# An antibody Fv against the enamine deaminase RidA

## The starting interface

The starting design was an antibody Fv that sat mainly on surface loops of the enamine deaminase RidA from Pseudomonadota.

Target sequence: MKHILPAGWARPKGYSNGIIAKGEVFFIAGVVGWNNDEVFESDNLVDQFRQALLNIRAILEAGNAGPEHITRMTWYVTEMDGYRTQLPEFGAIYKEIIGKNFPVMACVGVTALVERQAKIEIEVTAVL

Starting design: VH: QITLKESGPTLVKPTQTLTLTCTFSGFSLSENSLGLSWIRQPPGKALEWLASIFSNDIKRYNPSLKSRLTVTKDTSKNQVVLTMTNMDPVDTATYYCARLDENTLDYWGQGTLVTVSS VL: DIQMTQSPSSLSTSVGDRVTITCRASQDIDYDLAWYQQKPGKAPKLLIYDADDLQSGVASRFSGSGSGTDFTFTISSLQPEDVATYFCQQGEDLRWTFGQGTKLEIK

Binder residues carry the prefix H: or L: for the heavy or light chain, and target residues carry none. Numbering is sequential along each chain and follows no antibody scheme.

Heavy-chain loops CDR-H1 and CDR-H2 gathered around target A7 and G8. The light chain covered the stretch from W9 to G14 and a second patch formed by K95, K100 and F102, with acidic side chains facing R11, K13 and K100.

All structures and effects described here were computed from models of the interface, not measured. Each mutant was compared with the parent sequence, meaning the best design up to that point.

## The lysine patch and the A7–G8 segment

The first mutation, L:Y31R, replaced a CDR-L1 tyrosine that lay against K95, K100 and F102. Computed binding fell sharply. The mutant could not be placed reliably on the target, so its contacts were unknown. Arginine probably suited the site poorly because it removed an aromatic ring and brought positive charge close to the lysines.

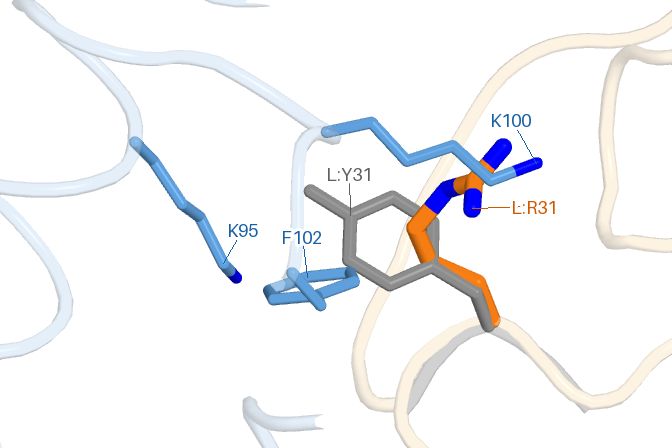
L:Y31R overlaid on the parent pose beside target K95, K100 and F102, with the old side chain in gray, the new one in orange and target residues in blue. In every panel, a dashed line is a polar contact in that particular model; the description keeps to bonds found in a majority of the models.

The next mutant combined H:S33G, H:F54Y and L:D32I. In the parent sequence, H:S33 touched A7, H:F54 covered A7 and G8, and L:D32 formed a salt bridge with R11. The modelled interaction got weaker. With an uncertain structure and simultaneous changes in three loops, the loss could not be assigned to any one mutation.

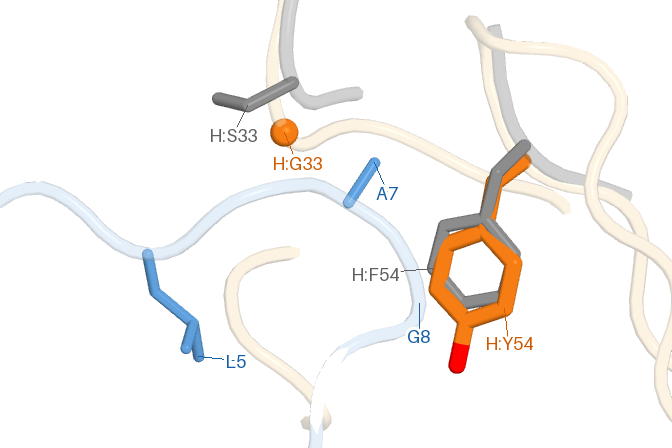
H:F54Y and H:S33G near target L5, A7 and G8.

In CDR-L2, L:D52W exchanged an aspartate that paired with K100 for tryptophan. Computed binding went down, and no dependable binding geometry emerged. A neutral indole cannot form a salt bridge, which may explain the loss, although its bulk could also have mattered.

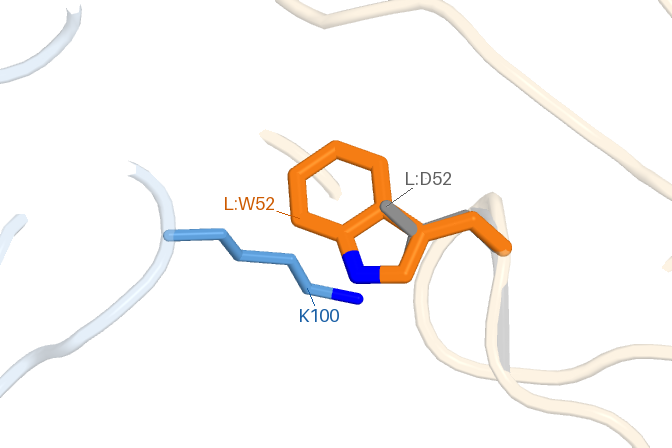
L:D52W overlaid on the parent pose beside target K100.

H:R60S, L:Y31R and L:E92S were then made together. H:R60 had donated a hydrogen bond to the G8 backbone, L:Y31 had rested on K95, K100 and F102, and L:E92 had lain along K13 in a salt bridge. The modelled interaction became much weaker, with no trustworthy arrangement of the chains. Since L:Y31R alone had caused a large loss, this mutant said little about the two serines.

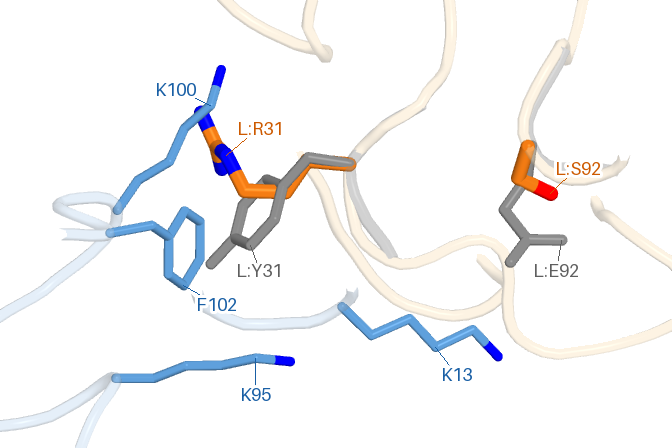
L:Y31R and L:E92S overlaid on the parent pose with target K13, K95, K100 and F102.

H:F54A cut the CDR-H2 ring over A7 and G8 back to a methyl group. This lowered computed binding and left the complex poorly defined. Alanine and glycine leave a target's backbone exposed to a flat ring, and a methyl group was probably too small to cover that surface.

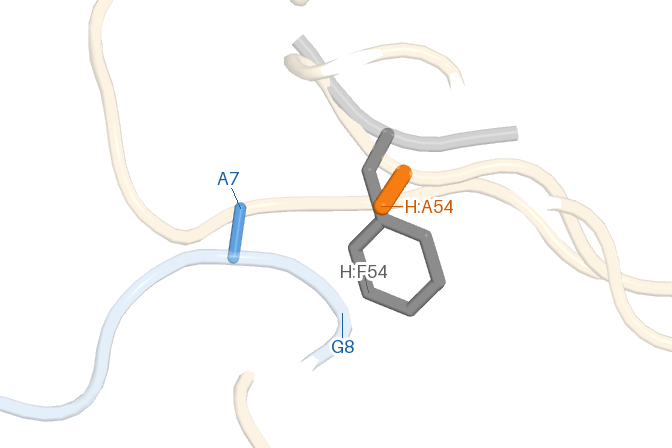
H:F54A beside target A7 and G8.

H:R60S was next tested alone, replacing the CDR-H2 arginine that bonded to the G8 backbone. The modelled interaction weakened. The new contacts were uncertain, but serine was probably too short to reach the same backbone oxygen.

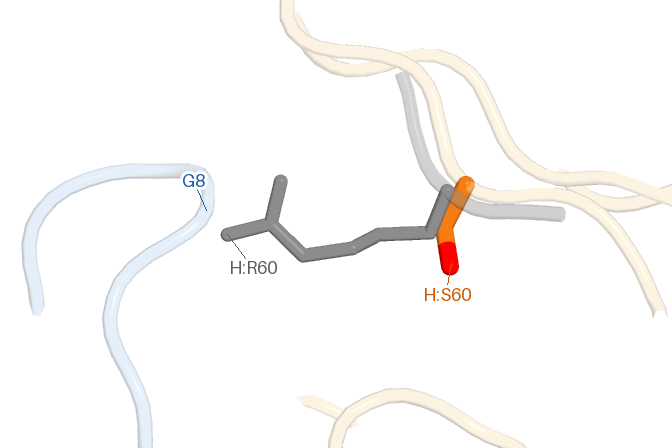
H:R60S beside target G8.

L:Y31E put a negative charge in place of the ring that contacted K95, K100 and F102. Computed binding dropped steeply, and the model offered no reliable placement. Glutamate might have seemed a match for the lysines, yet both charges had now fared badly here. The shared loss of the tyrosine's packing against F102 and the lysines' hydrocarbon stems was a likelier explanation than charge alone.

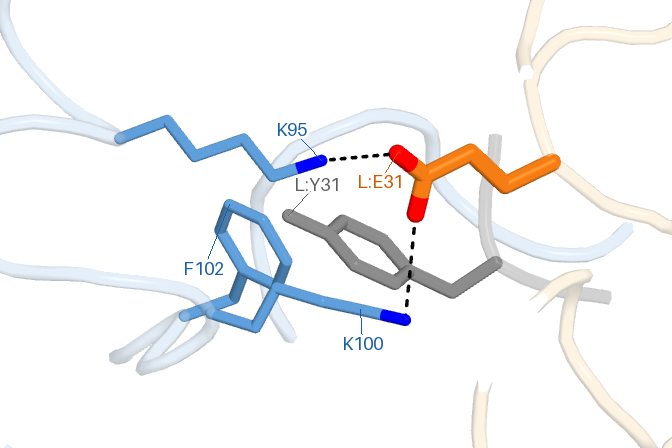
L:Y31E with target K95, K100 and F102.

H:N56Y enlarged a CDR-H2 asparagine that touched A7 and hydrogen-bonded to its backbone. The result was a far weaker modelled interaction with an unresolved geometry. Tyrosine's polar group lies much farther from the main chain, so it probably could not reproduce this close bond. The starting design remained the parent sequence.

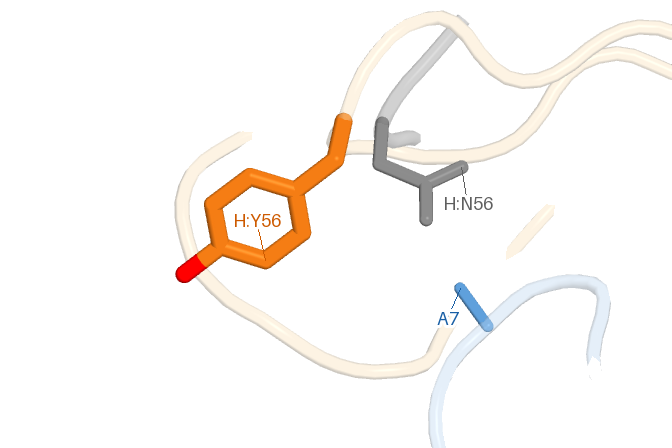
H:N56Y beside target A7.

## Around R11 and its flanking contacts

L:D32W placed tryptophan at the CDR-L1 position whose aspartate formed a salt bridge with R11. Computed binding went up. The indole lay against R11 and F102, and the residue hydrogen-bonded to the P12 backbone. Elsewhere, H:E102 came against R11, H:N103 bonded to the W9 backbone and L:D30 met K13, while H:R60 lost its bond to G8.

Tryptophan offers both a broad aromatic face, which suits arginine, and a ring NH that can donate a hydrogen bond. Together these plausibly outweighed the lost salt bridge, especially as L:D50 still paired with R11. This mutant became the parent sequence.

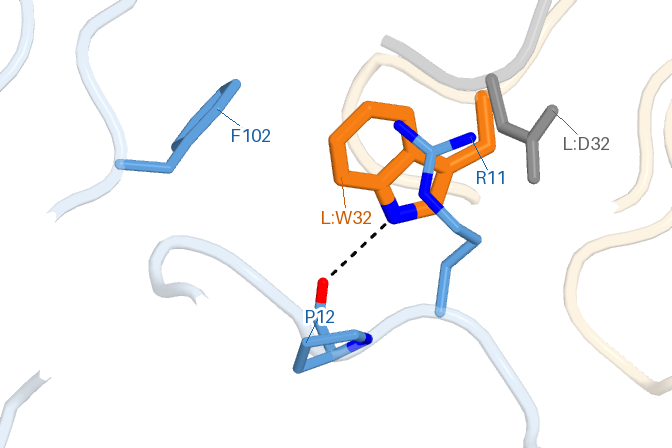
L:D32W with target R11, P12 and F102.

The following mutant carried L:D50E, L:D53Y and L:L94Y. L:D50 had paired with R11 and bonded through its own backbone to K100, L:D53 had paired with K100, and L:L94 in CDR-L3 had touched G8, W9 and A10. The modelled interaction was much weaker, and its contacts could not be read reliably. Disturbed salt bridges or crowding near W9 were possible causes, but no mutant separated them.

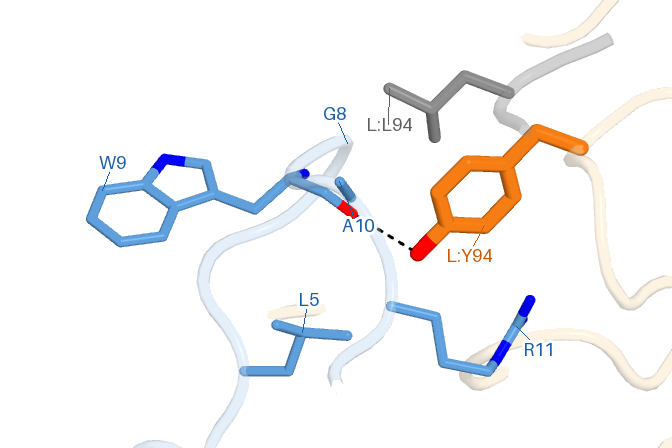
L:L94Y with target L5, G8, W9, A10 and R11.

H:F54I substituted a branched aliphatic side chain for the ring over A7 and G8. A large fall in computed binding followed, without a well-defined complex. Taken with the alanine result, this suggested that hydrophobicity was insufficient and that the flat aromatic shape mattered.

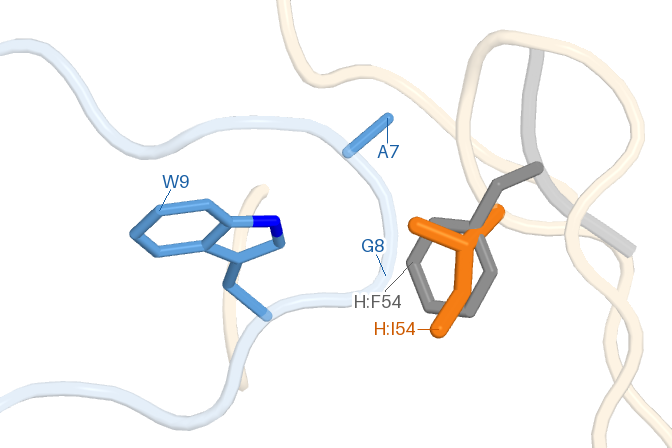
H:F54I overlaid on the parent pose near target A7, G8 and W9.

H:F54Y, H:N56Y and L:D52N together altered the ring over A7 and G8, the asparagine bonded to A7, and the aspartate that lay against K100 in a salt bridge. The modelled interaction weakened greatly, leaving the binding mode in doubt. H:N56Y had been very costly alone and might have sufficed here, so the effects of the other two mutations stayed hidden.

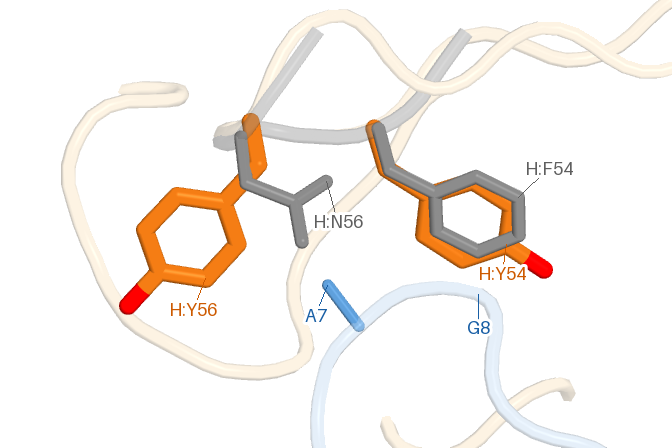
H:F54Y and H:N56Y beside target A7 and G8.

Another mutant joined H:E102Y, L:Y31E and L:D50Y. H:E102 in CDR-H3 had touched R11 and bonded to it through its own backbone. L:Y31 had covered K95, K100 and F102, and L:D50 had linked R11 and K100. Computed binding went far down, and no credible placement was found. L:Y31E was already suspect, and removing the L:D50 charge may have added to the loss.

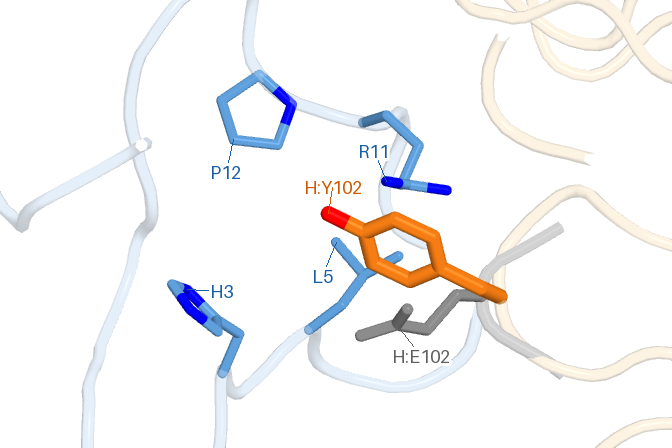
H:E102Y overlaid on the parent pose with target residues H3, L5, R11 and P12.

## Along the target loop from L5 to G14

L:D30F replaced a CDR-L1 aspartate that touched K13 and hydrogen-bonded to the G14 backbone. The modelled interaction got stronger. Phenylalanine gave up that bond but settled against K13, G14 and F102, probably gaining by burying nonpolar surface across both target segments.

H:R60 regained its bond to G8, and L:E92 formed a salt bridge with K13. Meanwhile, the backbone bond from H:E102 to R11, the bond from framework residue L:S67 to K95, and the contact of L:L94 with G8 disappeared. L:D30F was carried forward alongside L:D32W.

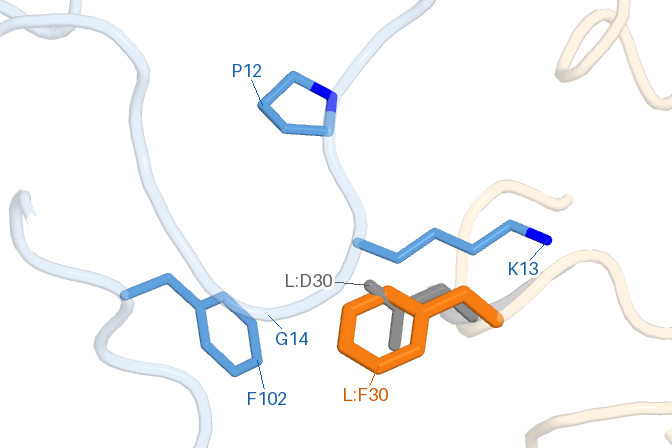
L:D30F with target P12, K13, G14 and F102.

H:F54Y, H:E102M and H:N103Q were introduced together. In this parent sequence, H:F54 covered A7 and G8, H:E102 lay against R11 in a salt bridge, and H:N103 only grazed W9, A10 and R11. Computed binding rose, and all three mutations entered the parent sequence.

H:Y54 kept the contacts of the old ring. H:M102 reached target L5 as well as R11, bonding to the latter through its own backbone. H:Q103 touched R11 and hydrogen-bonded to the W9 backbone, while H:S33 traded its A7 contact for a bond to the backbone of target L5. Methionine's flexible nonpolar chain and glutamine's extra reach plausibly improved the fit of CDR-H3, although no single mutation could be credited. H:F54Y, seen earlier only in unfavorable combinations, was at least tolerated here.

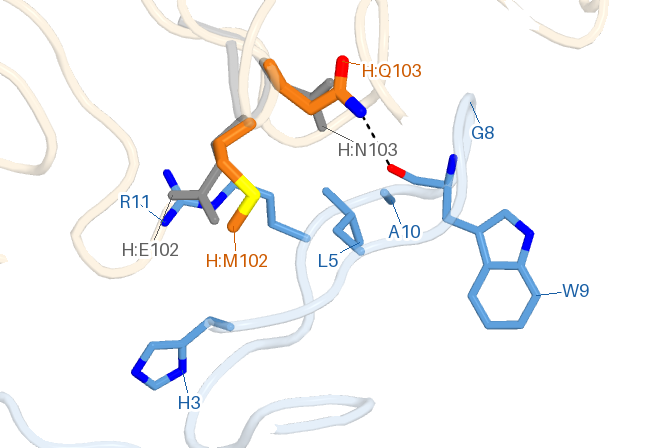
H:E102M and H:N103Q with target residues H3, L5, G8, W9, A10 and R11.

L:F30V exchanged the ring against K13, G14 and F102 for valine. The modelled interaction became weaker. Valine still touched K13 and F102 but no longer reached G14, suggesting that the larger ring filled this site better. The backbone bond from L:D28 to K13 and the packing of L:E92 against K13 were also lost. H:S33 returned from target L5 to A7, and L:W32 picked up contact with F102. The parent sequence kept its phenylalanine.

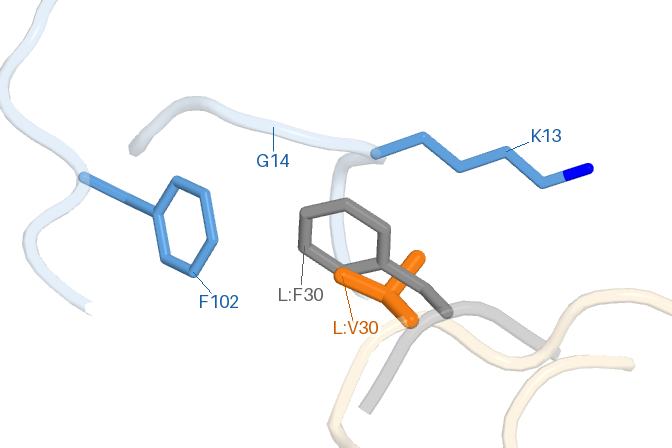
L:F30V with target K13, G14 and F102.

## The whole interface

The best design carried H:F54Y, H:E102M, H:N103Q, L:D30F and L:D32W. Its modelled interaction was far stronger than that of the starting design, and its interface was predicted with confidence, although real binding remained untested.

Final design: VH: QITLKESGPTLVKPTQTLTLTCTFSGFSLSENSLGLSWIRQPPGKALEWLASIYSNDIKRYNPSLKSRLTVTKDTSKNQVVLTMTNMDPVDTATYYCARLDMQTLDYWGQGTLVTVSS VL: DIQMTQSPSSLSTSVGDRVTITCRASQDIFYWLAWYQQKPGKAPKLLIYDADDLQSGVASRFSGSGSGTDFTFTISSLQPEDVATYFCQQGEDLRWTFGQGTKLEIK

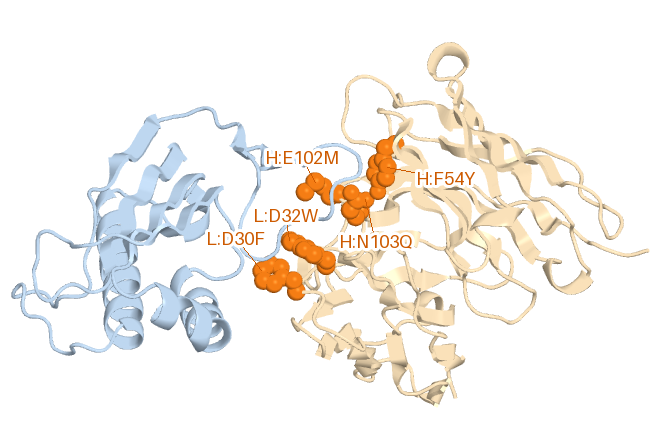
The final complex, with the target in pale blue, the binder in pale orange and the side chains that differ from the start as orange spheres.

The predictions favored an aromatic run in CDR-L1: L:F30 against K13, G14 and F102, L:Y31 against K100 and F102, and L:W32 against R11 with a bond to the P12 backbone. Around these rings, the best design retained acidic partners for the target's positive charges, with L:D50 at R11, L:D52 and L:D53 at K100, and L:E92 at K13. Of these acids, only L:D52 was tested alone.

Along the exposed loop from target L5 to R11, the models favored a flat ring at H:54 and side chains able to bond to the target backbone, namely H:N56 and H:R60. H:M102 and H:Q103 were supported as part of a combination, and L:L94 remained the nonpolar partner for W9 and A10.

The predictions argued against either charge at L:31, smaller aliphatic residues at H:54 or L:30, bulky rings at H:56 or L:52, and a short side chain at H:60. Despite its positive charge, this site was best matched in the models by aromatic surfaces at the center, with salt bridges and backbone hydrogen bonds around them.